# An antibody Fv at the surface of the antirestriction protein ArdA

Target, ArdA from Weeksellaceae (possibly a single domain): MLYIDCFGISDLNEVIDRINECYVGEYSDDETFVQSLLEETGDIPQNMPSYICIDWESTARNVMYDYSTSNNHYFRSF

Starting antibody Fv: VH: QVQLQESGPGLVKPSETLSLTCTVSGGFINSRYLYWTWIRQSPGKGLEWIGHIYHDGETYYNPSLKSRLTISIDTSKTQFSLKLSSVTAADTAIYYCVRVVKGSSRDIWGQGTMVTVSS VL: DIQMTQSPSSLSASVGDRVTITCQASQDIGGFLNWYQQKPGKAPKLLIYDASRLQTGVPSRFSGSGSGTDFTFTISSLQPEDIATYFCQHVGYSSWAFGGGTKVEIK

In silico complex, binder last:
């Protein structure tokens, strides 16, 4: 159970709280998740010239160091 | 670059409502990855969590303040706000707004604004 | 409702000393604990997240450990620029809680 990785818990309310804190969402693949994340958090410079192309495959690989996924569901790892 | 700026009156009379706005620039306010938090800091109590609001409007408040507290988001203005009614001298503090990435360490703090409650 | 008890409230140490600060949670919070540094007139700055992970750009002399209810923050060799107040913080979906802070001074 992937949700268990977010907690070591003795209280059901704290289990639910931690699951809510760790769960990010459902995405078709890592690149889709990572692009959405970086765009919505403002981690992509807004004034980036259009001739600069982001290598999303490599970027997603690096960002996914902090995340885990199961059945297209994404979680913050720790 | 995402930046947060608190604004509002620096002086509020006892029994009135403290009202603050946090303006978010360089980013989205209505993101499923984010939640928006108010923190205050006073010499007597240190850092105190006031409450926070998620993109869908769900709010969580410090129980000690809940009966007097409203936090809201205005997506059209890219702002979120704090209202604290019936203030006393105990509400004198520096107020910070904070953007938080859910499940992460990448929060962004505003500069803080001093609010004094005095007649 | 989770409460954080931080100790000591203040300390004085010499440059090069090992400094240790502790926080205790009122109930098991797993590893959901952060450590902040605050200098006068500034907003708090995150140093350690998820109990033991060092934030980008933070010197390696800072470290954290613990899980459950007992947490420790360490400065392995105190430097003059480390004069500040340090706070622990629990981060949860429905609530946050801060420790009372530890003011660190140089002898």
């Amino acid at each position: 159970m992937l949700y268990i990785d977010c907690f070591g818990i003795s209280d059901l309310n704290e289990v639910i709280d931690r699951i809510n804190e760790c769960y990010v969402g459902e995405y078709s693949d890592d690149e889709t998740f990572v692009q959405s994340l970086l765009e919505e958090t403002g981690d992509i410079p807004q004034n980036m010239p259009s001739y600069i192309c982001i290598d999303w495959e490599s970027t997603a690989r690096n960002v996914m160091y902090d995340y885990s996924t199961s059945n297209n569901h994404y979680f913050r790892s720790f | 670059q995402v930046q947060l700026q608190e604004s509002g009156p620096g002086l509020v009379k006892p029994s009135e409502t403290l009202s603050l706005t946090c303006t978010v620039s360089g980013g989205f306010i209505n993101s499923r990855y984010l939640y928006w938090t108010w923190i205050r800091q006073s010499p007597g109590k240190g850092l105190e969590w006031i409450g926070h609001i998620y993109h869908d409007g769900e709010t969580y408040y410090n129980p000690s303040l809940k009966s007097r507290l409203t936090i809201s988001i205005d997506t059209s203005k890219t702002q979120f706000s704090l209202k604290l009614s019936s203030v006393t001298a105990a509400d004198t503090a520096i107020y910070y707004c904070v953007r938080v990435v859910k499940g992460s360490s990448r929060d962004i703090w505003g500069q803080g604004t001093m609010v004094t409650v005095s007649s | 409702d989770i409460q954080m008890t931080q100790s000591p409230s203040s300390l004085s140490a010499s440059v090069g000393d090992r400094v240790t600060i502790t926080c205790q949670a009122s109930q098991d919070i797993g590893g959901f604990l952060n450590w902040y540094q605050q200098k006068p007139g500034k907003a708090p700055k995150l140093l350690i997240y998820d109990a033991s992970r060092l934030q980008t750009g933070v010197p390696s002399r800072f470290s954290g450990s613990g899980s459950g209810t007992d947490f420790t923050f360490t400065i392995s060799s105190l430097q003059p620029e480390d004069i500040a107040t340090y706070f622990c913080q629990h981060v949860g979906y429905s609530s946050w809680a801060f420790g009372g802070g530890t003011k660190v001074e140089i002898k």

The site combined acidic helical residues, including target D17, E21 and E40, with an aromatic and aliphatic patch at target V24, Y27, F33 and L37. Heavy CDR-H1 covered this patch, CDR-H3 reached target N20, E21 and R76, and the light chain lay against target D17, R18 and F78.

All structures and binding outcomes were computed, not measured. Numbering is sequential along each chain, and antibody residues are marked heavy or light.

## CDR-H3 beside target Y67 and R76

Design 1, heavy S104E, was predicted to be beneficial relative to the start. The serine had only grazed target R76, whereas the longer glutamate lay against it and hydrogen-bonded to target Y67. Added reach and a negative charge beside arginine probably helped, although salt bridges from heavy R32 to target E40 and light D28 to target R18 disappeared. The swap was carried forward.

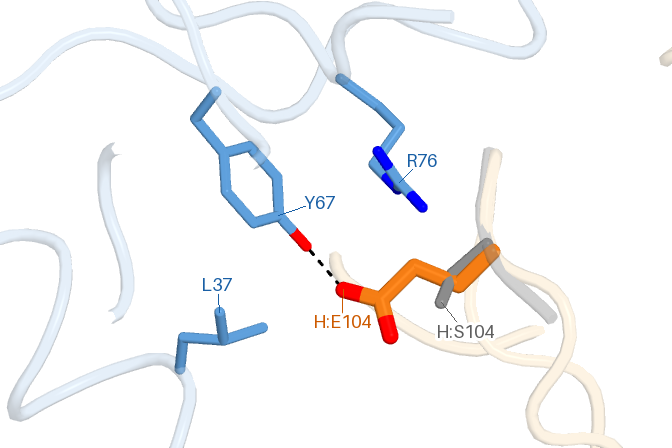
Heavy S104E is shown with the old side chain in gray, the new one in orange, and target L37, Y67 and R76 in blue. Here and below, any dashes link polar atoms that lie close in one sampled model; the discussion ignores those that don't recur across predictions.

## The CDR-H1 and CDR-L1 surfaces

Design 2, heavy F28L + light F32I + light R53E, was expected to be a much weaker binder than design 1. Heavy F28 had rested on target E40, and light F32 on target F7, I9, R18 and F78, while light R53 had skimmed F78. The variant could not be placed reliably. Losing the aromatic rings was a plausible cause, but no swap was isolated.

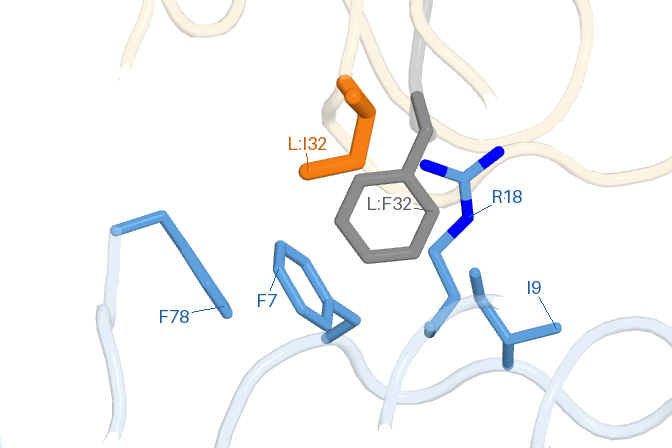
Light F32I is shown with target F7, I9, R18 and F78.

Design 3 combined heavy R32W + heavy L34P + light R53A and was predicted to be strongly deleterious. The original residues had made only glancing contacts, heavy R32 around target Y27 and heavy L34 at target E40 and T41. No dependable pose emerged. A bulky indole and a backbone-restricting proline on either side of heavy Y33 may have distorted the loop.

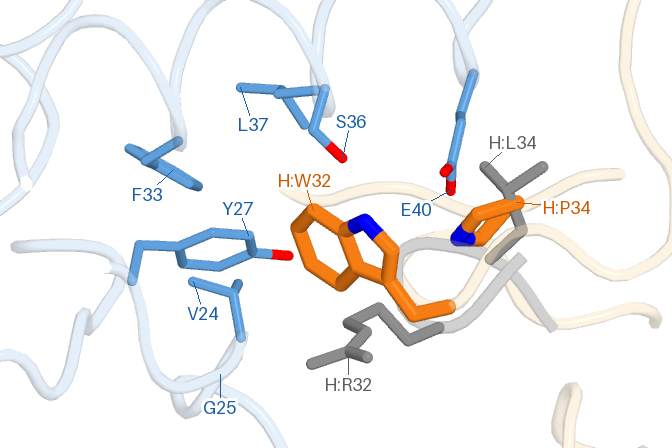
Heavy R32W + L34P is laid onto the earlier design's pose, near target V24, Y27, F33, L37 and E40.

Heavy Y33L, design 4, was also predicted to be strongly deleterious. The tyrosine had nestled among target V24, Y27, F33, S36, L37 and E40, hydrogen-bonding to Y27 and S36. Leucine retained packing only with target S36, L37 and E40, and its side chain could form no hydrogen bonds. This suggested that the pocket favored a flat ring with a polar group over hydrophobic bulk alone.

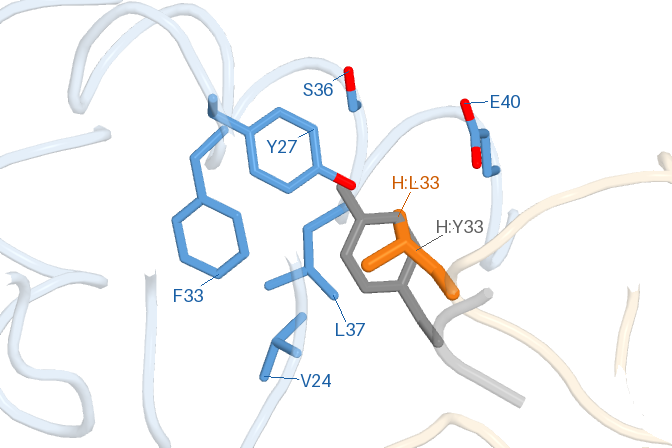
Heavy Y33L is shown among target V24, Y27, F33, S36, L37 and E40.

With heavy R32I + heavy Y33L + light G30S, design 5 was expected to be a far weaker binder. Heavy R32 and light G30 had touched the target only lightly, and the new binding geometry was uncertain. The leucine swap, already costly alone, could have accounted for the result.

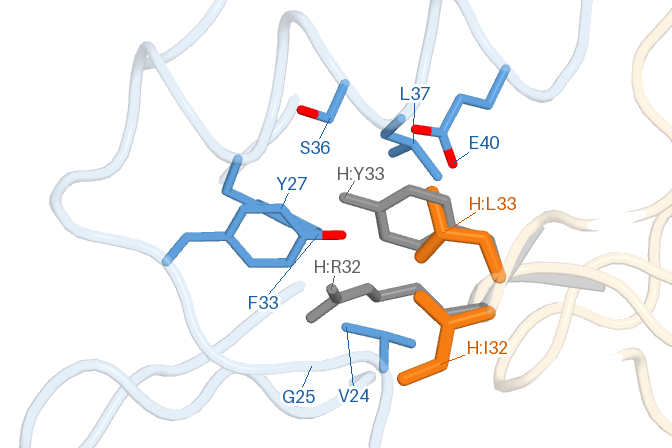
Heavy R32I + Y33L is shown near target V24, Y27, F33, S36 and E40.

## The light chain and CDR-H3 around target D17 and R18

Design 6, light I29M + F32Y + H90N + V91R, was predicted to be highly deleterious. Light N90 lacked the histidine's hydrogen bond to target E14, and light Y32 kept target R18 and F78 but lost F7 and I9. The backbone of light M29 gained a hydrogen bond to target R18, while light R91 preserved an existing one. The losses apparently outweighed the gain, though their shares were unresolved.

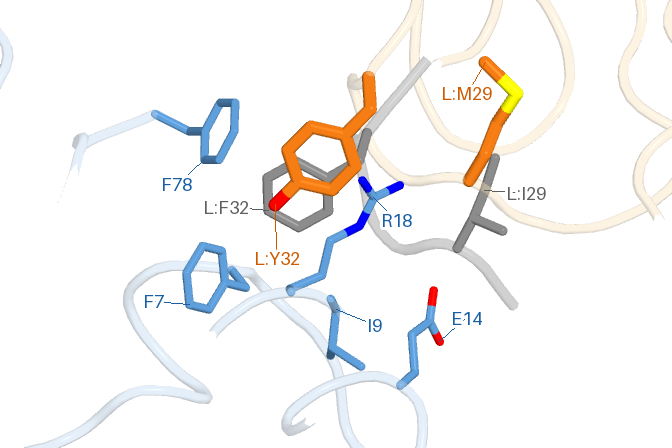
Light I29M + F32Y is shown with target F7, I9, E14, R18 and F78.

Design 7 carried heavy K102R + heavy R106S + light S94Y and was expected to be a much weaker binder. Heavy K102 had hydrogen-bonded to the backbone of target N20 and Y23, heavy R106 had formed a salt bridge with target D43, and light S94 had hydrogen-bonded to target D17. The variant gave no trustworthy pose, so disruption of these polar anchors remained an inference.

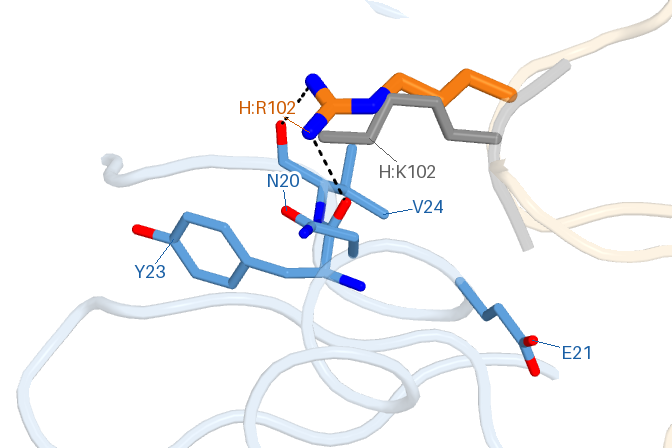
Heavy K102R is shown beside target N20, E21, Y23 and V24.

In design 8, light D28E was predicted to be strongly deleterious. The aspartate had brushed target G8, I9, S10 and E14, while the glutamate held no persistent contact. Backbone hydrogen bonds from heavy G103 to target E21 and light Y93 to target D17 also vanished. Local contacts did not explain so large an effect, and the Fv may have shifted. Design 1 remained the best design so far.

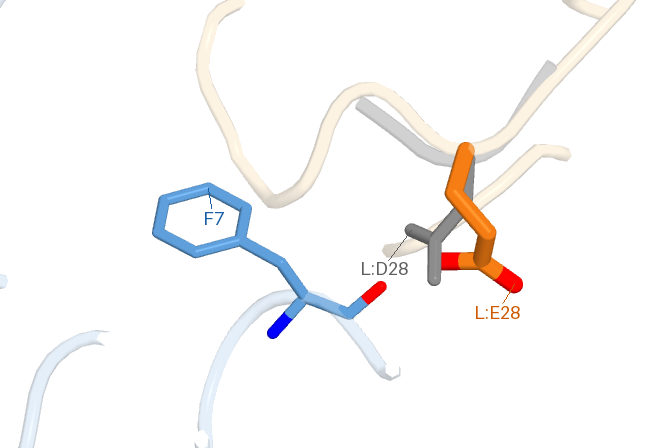
Light D28E is shown near target F7, with the old binder laid onto the new pose.

## The CDR-H1 pocket and the loops around target E21

Design 9, heavy Y33H + heavy S105G + light D50G, was expected to be a stronger binder than design 1. Histidine kept the hydrogen bonds to target Y27 and S36 and most of the packing, gave up V24, and added a hydrogen bond to the L37 backbone. Neither glycine made substantial contact. Light R53 gained a salt bridge with target D66, perhaps freed by removal of the nearby aspartate. All three swaps were carried forward.

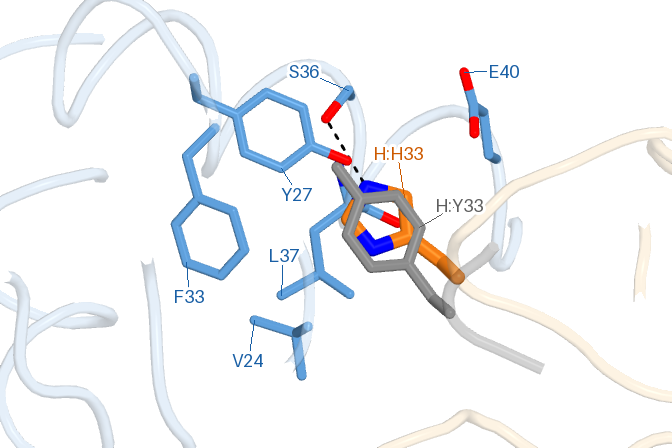
Heavy Y33H is shown among target V24, Y27, F33, S36, L37 and E40.

Heavy R99N + heavy G103P + light Y93L, design 10, was predicted to be highly deleterious relative to design 9. The shorter heavy N99 lost the arginine's packing and hydrogen bond with target T41. Light L93 traded packing on target N20 and E21 for a backbone hydrogen bond to E21. Heavy P103 gained packing against target C22, V24 and R76, but may have constrained the loop, since heavy K102 lost its bond to target Y23.

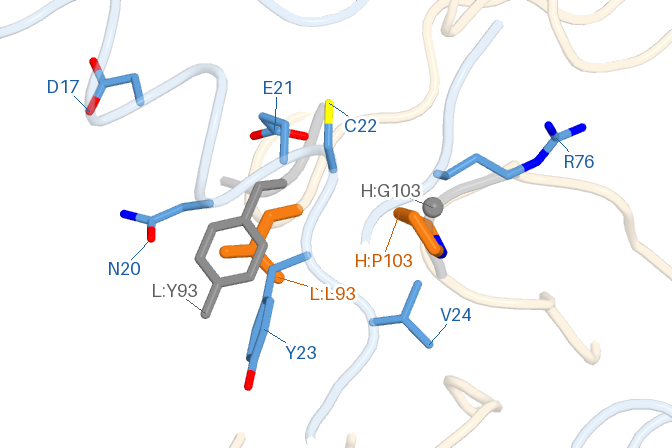
Heavy G103P + light Y93L is shown near target N20, E21, C22, V24 and R76.

Design 11, light F32Y alone, was expected to be a weaker binder. The ring still lay against target E21, C22 and F78, and the new hydroxyl bonded to the backbone of E21 and C22. However, heavy K102 again lost its bond to target Y23. The hydroxyl may have disturbed that neighboring network, or cost more to desolvate than its bonds repaid.

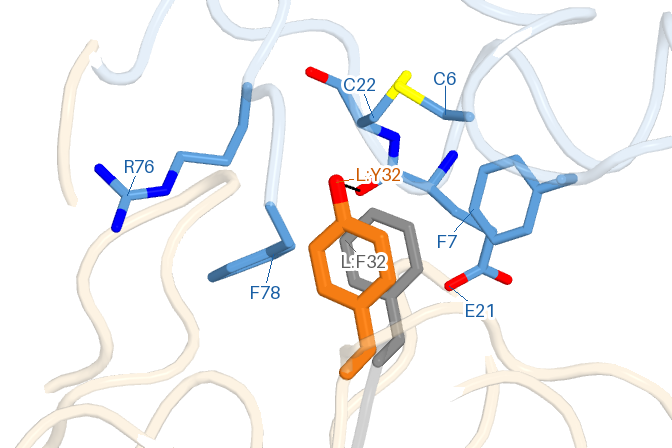
Light F32Y is shown with target C6, F7, E21, C22, R76 and F78.

Design 12 introduced heavy H33Y + heavy E104A + light G30S and was predicted to be strongly deleterious. The tyrosine lacked the bond to the target L37 backbone, and the alanine lost the bond to target Y67 and most contact with R76. A new hydrogen bond from light S30 to the backbone of target D5 apparently did not compensate.

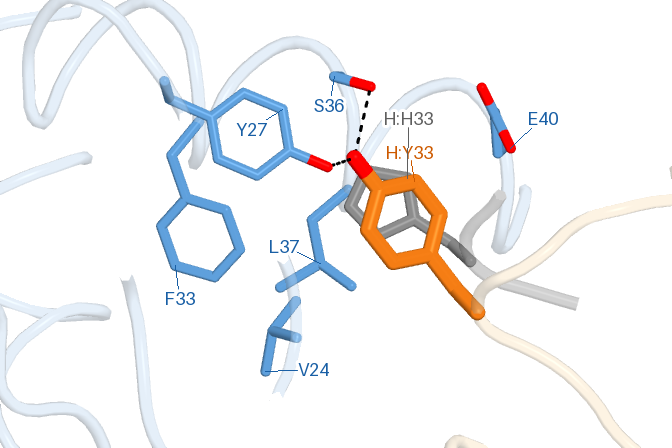
Heavy H33Y is shown with target V24, Y27, F33, S36, L37 and E40.

On its own, in design 13, heavy H33Y was predicted to be deleterious. Tyrosine regained target V24 but lost the L37 backbone bond, and heavy R32 lost its bond to the target E26 backbone. Histidine therefore appeared to fit the pocket's polar groups better. The larger drop in design 12 implicated its other swaps too, most plausibly heavy E104A. Design 9 remained the best design so far.

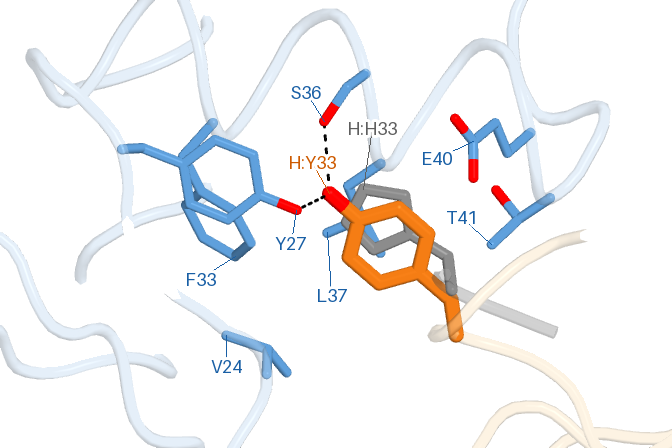
Heavy H33Y is shown among target V24, Y27, F33, S36, L37, E40 and T41.

## The rim at target F78 and E40

Design 14, heavy Y35S + heavy E58R + heavy D107N + light G31R, was expected to be a stronger binder than design 9. Light R31 lay against target F78, which the glycine had scarcely reached. The swapped heavy positions had no lasting contact before or after, but heavy R32 gained packing on target V24 and heavy Y54 a hydrogen bond to target E21. Added positive charge may also have suited this acidic target. No swap was isolated, and all four were kept.

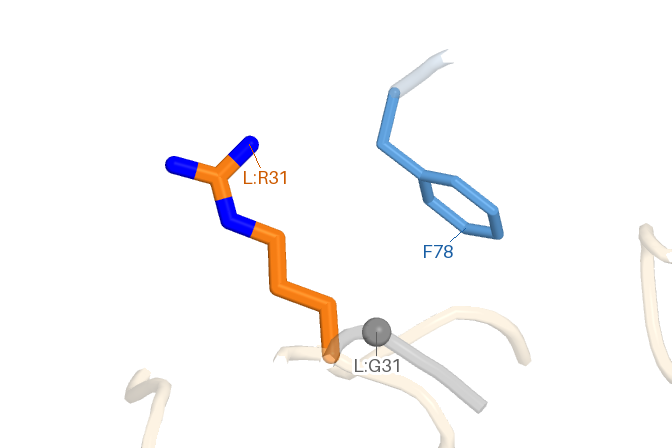
Light G31R is shown beside target F78.

Design 15, heavy G26T + heavy F28K + light H90N, was predicted to be strongly deleterious relative to design 14. Heavy K28 formed a salt bridge with target E40 but lost the phenylalanine's packing on target E39. Heavy T26 and light N90 lost faint contacts with target Q46 and E14, respectively, and light D28 lost its bonds to target R18. Charge pairing apparently could not offset these losses.

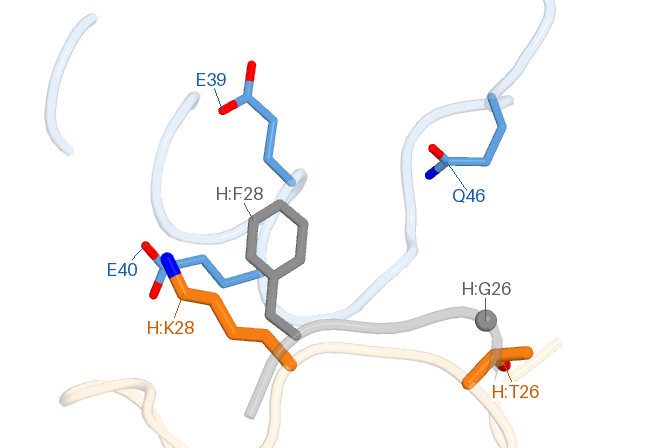
Heavy G26T + F28K is shown with target E39, E40 and Q46.

## The whole interface

Design 14 was the best overall and was expected to be a far stronger binder than the start. It carried heavy Y33H + Y35S + E58R + S104E + S105G + D107N and light G31R + D50G.

Final sequence: VH: QVQLQESGPGLVKPSETLSLTCTVSGGFINSRHLSWTWIRQSPGKGLEWIGHIYHDGRTYYNPSLKSRLTISIDTSKTQFSLKLSSVTAADTAIYYCVRVVKGEGRNIWGQGTMVTVSS VL: DIQMTQSPSSLSASVGDRVTITCQASQDIGRFLNWYQQKPGKAPKLLIYGASRLQTGVPSRFSGSGSGTDFTFTISSLQPEDIATYFCQHVGYSSWAFGGGTKVEIK

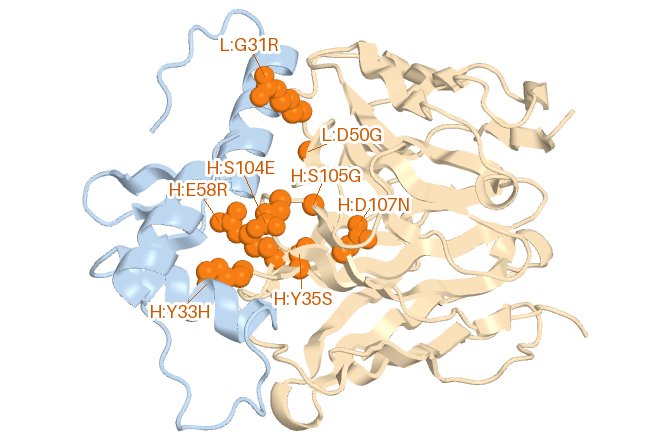
The final complex is shown with the target in pale blue, the binder in pale orange, and side chains that differ from the start as orange spheres.

The predictions favored a polar ring at heavy 33, with histidine ahead of tyrosine and leucine far behind, in the pocket around target Y27, S36 and L37. They also favored glutamate at heavy 104 beside target Y67 and R76, phenylalanine over tyrosine at light 32, and aspartate over glutamate at light 28. Single swaps supported each of these preferences.

Less directly, they favored aromatic rings at heavy 28 and light 93, long basic side chains at heavy 99, 102 and 106, glycine at heavy 103, histidine at light 90, serine at light 94 and arginine at light 31. They disfavored combinations that put proline into the heavy contact loops or replaced packed rings with aliphatic or charged side chains, even where a new hydrogen bond or salt bridge formed in return.